Side-chain edits at the interface of a minibinder with a bacterial DUF3800 protein

The starting design was a 67-residue minibinder that laid two helices against a bacterial DUF3800 domain-containing protein. Binding was never measured, and all structures and outcomes described here were computed predictions.

Target sequence: MENLYCYVDETGQDTKGTLFCVCCTVVVSAAMRDQLEKILEDIEHASRKRSKWQKTDKKVRRAFLDALISHRHDLEGCVYVEHFYRIVDYTEATIEAIARSVGRSPHPGVPVVVYIDGLSKHMVNVVGVGLRRYGLMVGKVKGLKDEQSALIRLSDAVAGFVRDYLEGQDYTKKYYAELLKVGAVIEV

Starting binder sequence: MNELFRQSKESFEDLVARGASFEELVKFVEFMEEEMKEDGLYPENYTKEEKEVYDKFIKTLKEKKKR

Computed backbone of the complex, before any changes:
Amino acid sequence: MENLYCYVDETGQDTKGTLFCVCCTVVVSAAMRDQLEKILEDIEHASRKRSKWQKTDKKVRRAFLDALISHRHDLEGCVYVEHFYRIVDYTEATIEAIARSVGRSPHPGVPVVVYIDGLSKHMVNVVGVGLRRYGLMVGKVKGLKDEQSALIRLSDAVAGFVRDYLEGQDYTKKYYAELLKVGAVIEV
Amino acid sequence: MNELFRQSKESFEDLVARGASFEELVKFVEFMEEEMKEDGLYPENYTKEEKEVYDKFIKTLKEKKKR
Repeated sequence: MENLYCYVDETGQDTKGTLFCVCCTVVVSAAMRDQLEKILEDIEHASRKRSKWQKTDKKVRRAFLDALISHRHDLEGCVYVEHFYRIVDYTEATIEAIARSVGRSPHPGVPVVVYIDGLSKHMVNVVGVGLRRYGLMVGKVKGLKDEQSALIRLSDAVAGFVRDYLEGQDYTKKYYAELLKVGAVIEV
Repeated sequence: MNELFRQSKESFEDLVARGASFEELVKFVEFMEEEMKEDGLYPENYTKEEKEVYDKFIKTLKEKKKR
């Protein structure tokens, strides 16, 4: 049975609407989820990444990005990013990013489980209503902590990286170009 | 009622309202059952309220199948 699992993180709320970045990692089955989880844990161990992107030093960031590129075949078609400028409603932006990411995935018409980093209980219903309004077959919306999933940690890293790129950090330019080229990251 | 049941009820009702096919509704219920099990919810431990919701899903599927 094919179901979608979407792992979401965002960054840029501290910019007060100037720049907001959302990453959705979408996998097409529980088997793919479990396989990618193991691969990401191996990538984290090899690169020595142990913290959220914001707290990860640049040497570890580069090692992590190198490892993502080396595993591009496992990531291809899974990682979706969207950025927003001058926004007011972070929740609506996140809902839009999820809907567009699921819509660009291989099987957009199947049930989707949505995991969002740090989502409060009262916001679960708001997100669910919004996703259903976009026409998604919503199976579950739930908050996760990054310790619970390497897929959430991947979304944290990519969202943070895309923000660094958009804010002009020089070293990010070659990495972002390569991630897009090999299909390890997809802009929606 | 468990949060996953509440969300499943809302999603199922939305799918029915949008005219989802029998096959789409079966797929959703099968998905829901698997997600319930991953959350530790098995048919033998559904609450009365949850059982009533589940029974309505099944009744709706049976009615849709006949059409």

The binder's first helix ran past target N125 and R132 and hydrogen-bonded to the target backbone between G135 and V141. Its second helix covered target P111, V113 and the N-terminal region, and presented acidic side chains to target R33 and K140. Each mutant was built from, and compared with, the best design so far, termed the parent.

1. The edit F31->T replaced an aromatic ring on the second helix that lay against target N3, P111, V113 and G139. Per the model, it probably boosted affinity, and the mutant became the parent. T31 stayed against N3 and P111 and hydrogen-bonded to N3, suggesting that a smaller, neutral side chain suited this partly polar site. Binder D39 gained a salt bridge to target K142, while binder E35 settled against target K140 and lost its hydrogen bond to Y5.

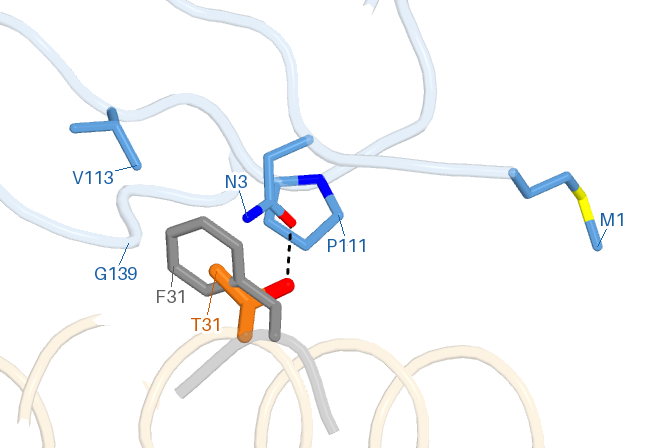
F31->T near target N3, P111 and V113, with the old side chain in gray, the new one in orange and target residues in blue. Only one of the repeated predictions is pictured each time, with dashes for its possible hydrogen bonds; only those that persist from model to model count as bonds in the text.

2. E3->D shortened a first-helix side chain that grazed target V124, and D14->V removed a carboxylate resting on target R132. The mutant was predicted to bind much worse. It could not be placed reliably on the target, and the effects of the two edits could not be separated.

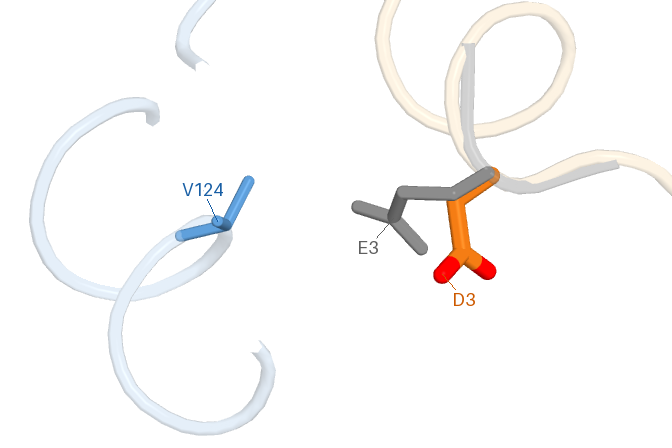
E3->D beside target V124, overlaid on the parent's pose.

3. K27->Y replaced a lysine that bonded to the backbone of target M1 and touched E2 and P111, while F28->M replaced a ring that brushed target P111, V138 and G139. Placed in the parent, the pair shifted predicted binding very unfavorably. No dependable binding mode emerged to show why.

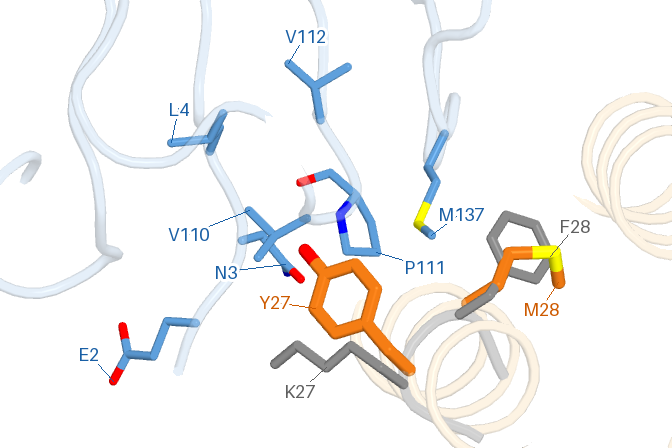
K27->Y and F28->M near target E2, P111 and M137, overlaid on the parent's pose.

4. Q7->E altered an amide bonded to the backbone of target V141, and L15->M altered a contact with target M137. For this mutant, computed binding deteriorated sharply, leaving the pose uncertain. Glutamate cannot donate a hydrogen bond as glutamine does, which may have contributed.

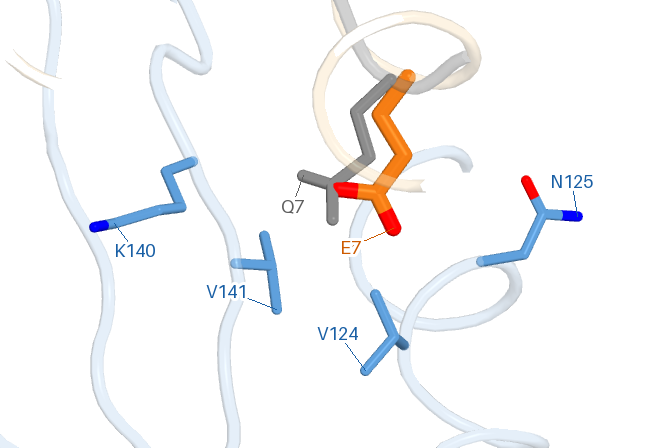
Q7->E near target K140 and V141, overlaid on the parent's pose.

5. L4->R and L15->A replaced first-helix leucines lying against target K140 and M137, respectively. Per the model, they probably lowered affinity greatly. No reliable complex was obtained, although repulsion between the new arginine and target K140 was one plausible factor.

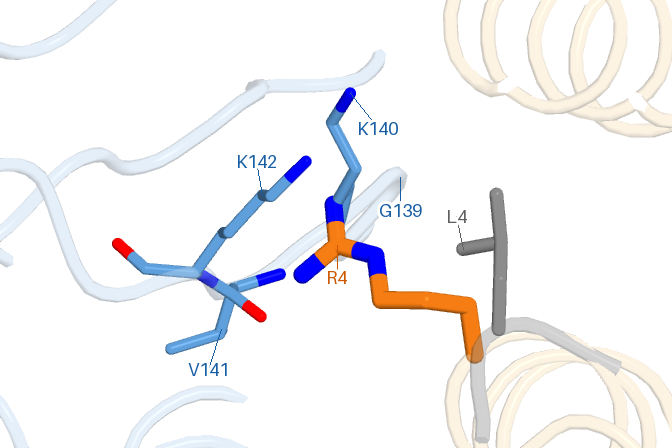
L4->R near target K140 and K142, overlaid on the parent's pose.

6. S11->M removed a hydroxyl bonded to target R132 and the V138 backbone, and E35->Y removed a carboxylate that lay against target V113 and paired with K140. The mutant was expected to bind far more weakly. Its position was unresolved, but either bulky replacement could have crowded a site of close polar contact.

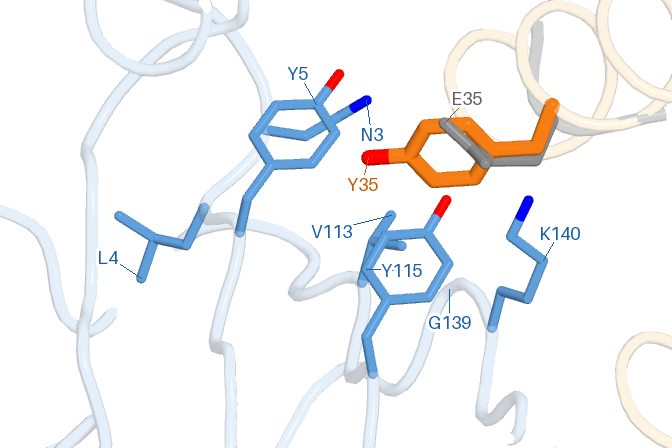
E35->Y near target Y5, V113 and K140, overlaid on the parent's pose.

7. R18->V shortened an arginine that reached the backbone of target G135 and L136, and T31->D replaced the threonine beside target N3 and P111. Together they shifted modelled binding strongly for the worse, with no settled pose. Lost backbone bonds or a charge beside the nonpolar proline might have been responsible.

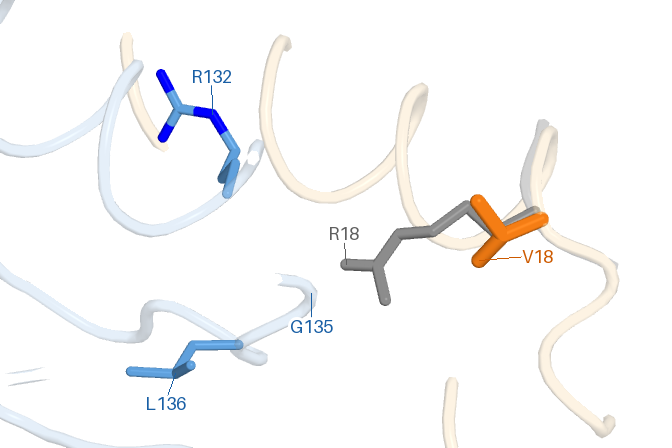
R18->V near target R132, G135 and L136, overlaid on the parent's pose.

8. E3->N, made alone, neutralized the glutamate that skimmed target V124. Predicted binding deteriorated severely, and the binder could not be positioned with confidence. So slight a contact did not explain so large a loss.

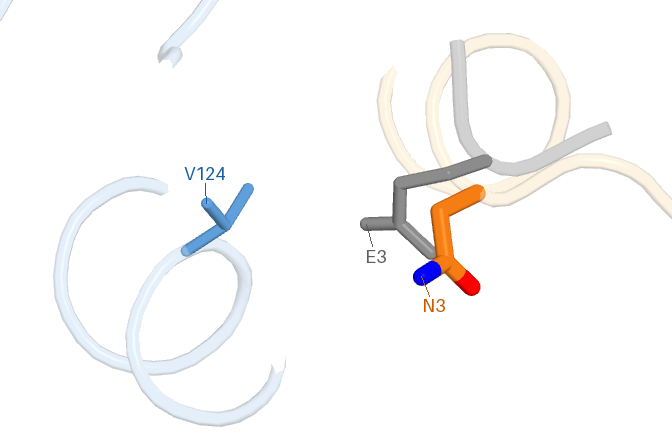
E3->N beside target V124.

9. L15->A trimmed the leucine on target M137, and E33->D shortened a second-helix residue with no consistent target contact. Per the model, the pair probably raised affinity, and both edits were carried forward. A15 only grazed M137. Binder R18 moved its backbone bonding from target G135 and L136 to R132, and binder K27 gained a bond to the target E2 backbone. Neither edit could be credited alone, but the tolerance of alanine here cast suspicion on L4->R in mutant 5.

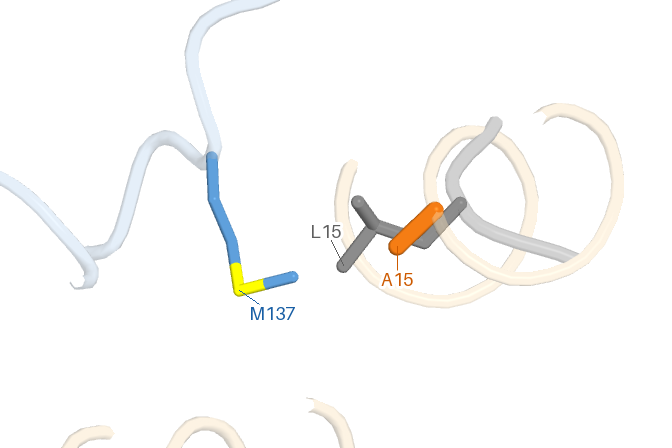
L15->A beside target M137.

10. K27->M replaced the lysine contacting target M1, E2 and P111, and E35->Q neutralized the glutamate that lay on target V113 and paired with K140. The mutant was predicted to bind better and became the parent. M27 nestled against target M1, V110 and P111, while Q35 kept its neighbors and hydrogen-bonded to target Y5 and K140. Binder E38 gained a salt bridge to target R33, and binder T31 lost its bond to target N3. Methionine plausibly suited the nonpolar patch and glutamine its polar partners, although their shares were not isolated.

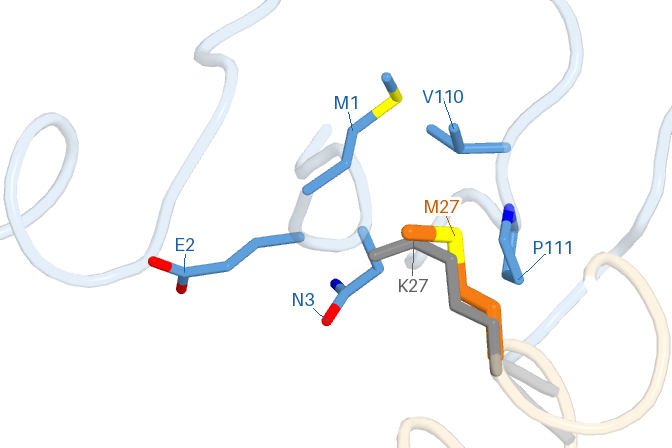
K27->M among target M1, V110 and P111.

11. F28->I replaced the ring that now rested on target P111 and M137. In the parent, this edit shifted computed binding very unfavorably. I28 retained only M137, and binder M27 lost target V110, although binder T31 and E34 gained bonds to target N3. A side chain branched close to the backbone may have fitted this helical position poorly.

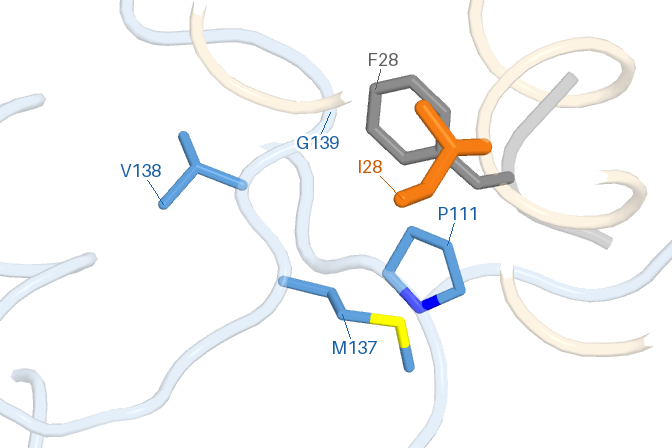
F28->I near target P111 and M137.

12. E10->N removed the charge paired with target R132, and F28->N exchanged the ring on target P111 and M137 for a small amide. Modelled binding deteriorated greatly, and no trustworthy pose remained. The missing salt bridge, the missing nonpolar surface or both could have accounted for this.

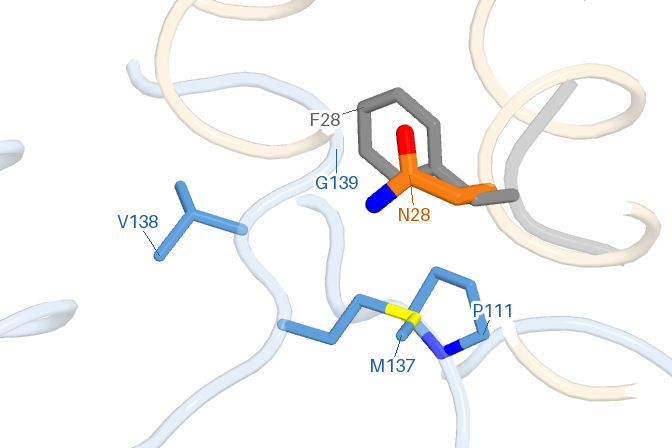
F28->N near target P111 and M137, overlaid on the parent's pose.

13. Q35->S shortened the glutamine contacting target Y5, V113 and K140, and E38->D shortened the glutamate bridging target R33 and K140. Per the model, affinity probably fell steeply. S35 touched only K140, and D38 merely brushed target Y115 and K140. Because polarity and charge were preserved, insufficient reach was the likely cause.

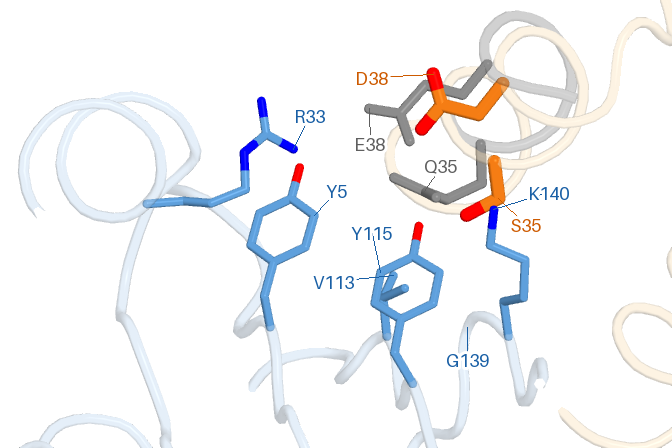
Q35->S and E38->D near target Y5, R33, Y115 and K140.

14. F28->M, now made alone, substituted a flexible chain for the ring on target P111 and M137. The mutant was predicted to bind about equally, and the parent was retained. M28 kept M137, while binder Q7 and E24 gained contacts with target V124 and M137, respectively. Methionine and isoleucine both gave up P111, so shape probably explained their difference better than that contact did.

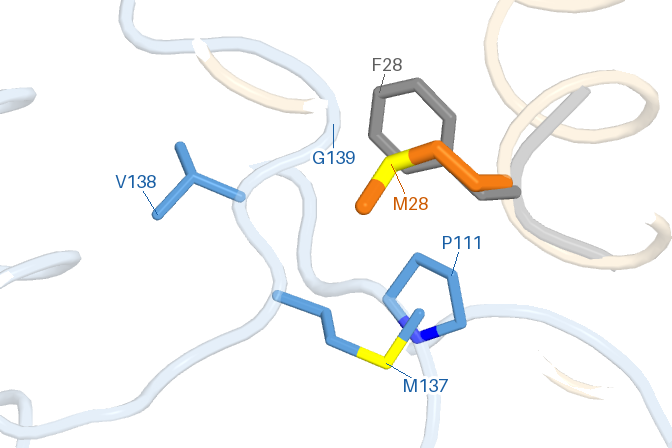
F28->M near target P111 and M137.

15. Q7->M removed the amide bonded to the target V141 backbone, and D39->N neutralized the aspartate paired with target K140 and K142. Introduced into the parent, they shifted predicted binding sharply downward. The complex was poorly defined, perhaps because polar links to the same target strand had been weakened from both helices.

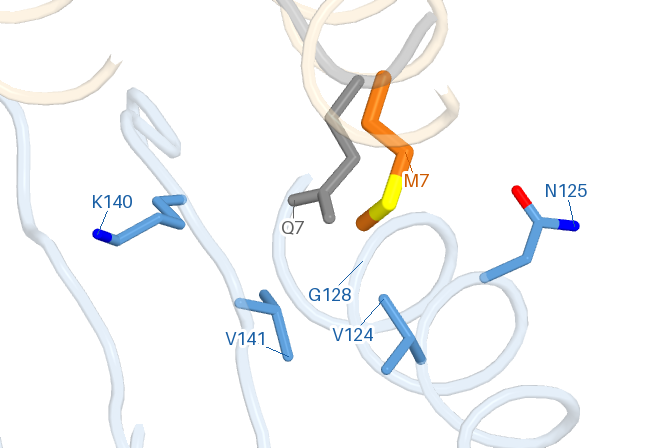
Q7->M near target V124, K140 and V141, overlaid on the parent's pose.

16. Q7->L and R18->T replaced residues bonded to the target backbone at V141 and R132, respectively. For this mutant, expected binding deteriorated markedly, and no clear placement was found. Leucine's side chain cannot hydrogen-bond and threonine lacks arginine's reach, so either could have loosened the first helix.

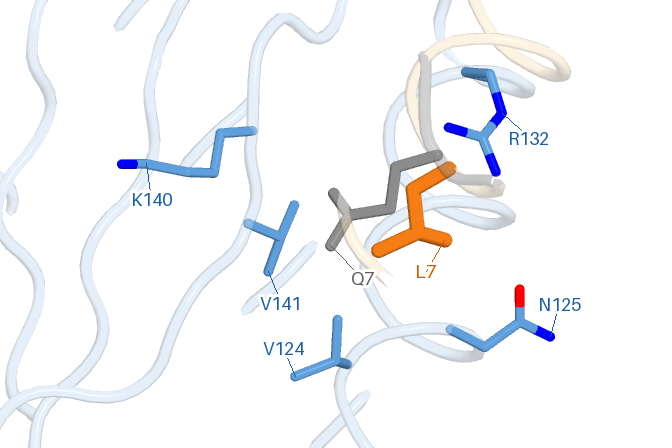
Q7->L near target V124, N125 and V141, overlaid on the parent's pose.

17. E38->L removed the charge paired with target R33 and K140, and D39->R reversed the one paired with target K140 and K142. Per the model, the edits probably reduced affinity drastically. The pose was uncertain, but this basic surface would be expected to prefer the original acids.

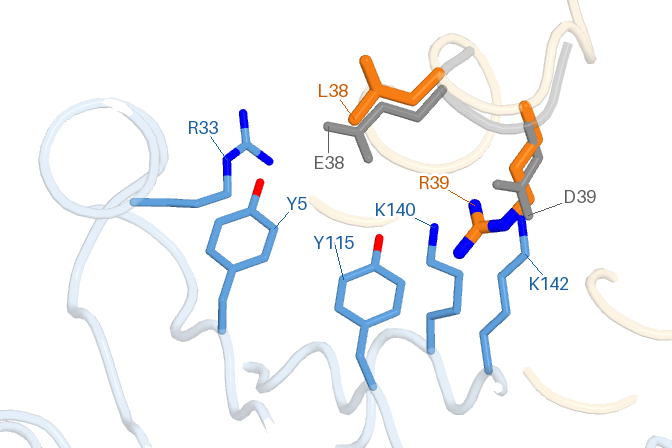
E38->L and D39->R near target R33, K140 and K142, overlaid on the parent's pose.

18. T31->E replaced the threonine against target N3 and P111, and Q35->K replaced the amide bonded to target Y5 and K140. The mutant was computed to bind far worse and lacked a convincing pose. A carboxylate beside target P111 and a lysine facing target K140 were both plausible liabilities.

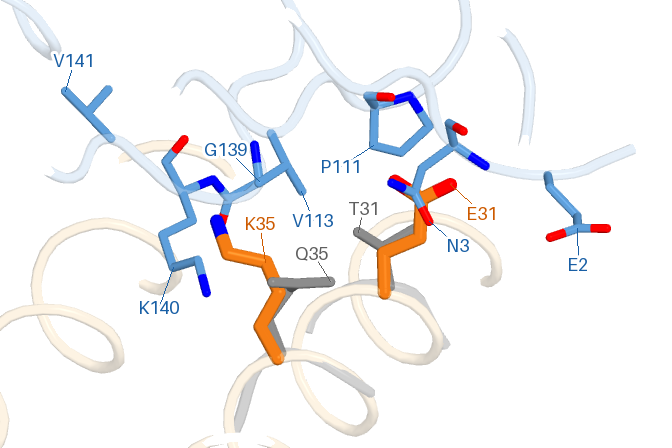
T31->E and Q35->K near target N3, P111 and K140, overlaid on the parent's pose.

The best design was mutant 10, which carried L15->A, K27->M, F31->T, E33->D and E35->Q. It was predicted to bind far better than the starting design, and its interface was modelled with confidence.

Final binder sequence: MNELFRQSKESFEDAVARGASFEELVMFVETMDEQMKEDGLYPENYTKEEKEVYDKFIKTLKEKKKR

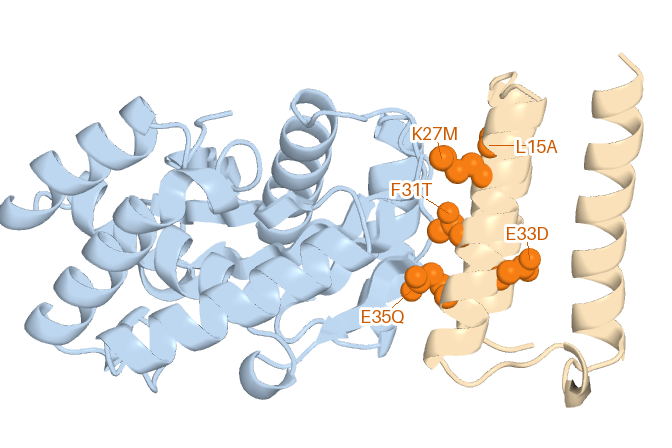
The final complex, with the target in pale blue, the binder in pale orange and side chains that differ from the start as orange spheres.

On the binder's first helix, the predictions favored keeping polar side chains that engaged the target backbone and R132: Q7 for target V141, S11 for target V138 and R132, and E10, D14 and R18 around R132. Binder L4 lay against target K140. These positions were edited only in pairs, so their individual importance remained an inference. Glutamate was also preferred at binder position 3, for no evident structural reason.

On the second helix, the favored design offered methionine at 27 to target M1, V110 and P111, phenylalanine at 28 to target M137 (methionine served about equally), and a small, neutral threonine at 31. Glutamine at 35 reached target Y5 and K140, while glutamate at 38 and aspartate at 39 met the target's basic R33, K140 and K142. The predictions argued against isoleucine at 28 and, on the evidence of paired edits, against acids at 31, shorter side chains at 35 and 38, loss of bonds to the target backbone, and positive charge facing target K140.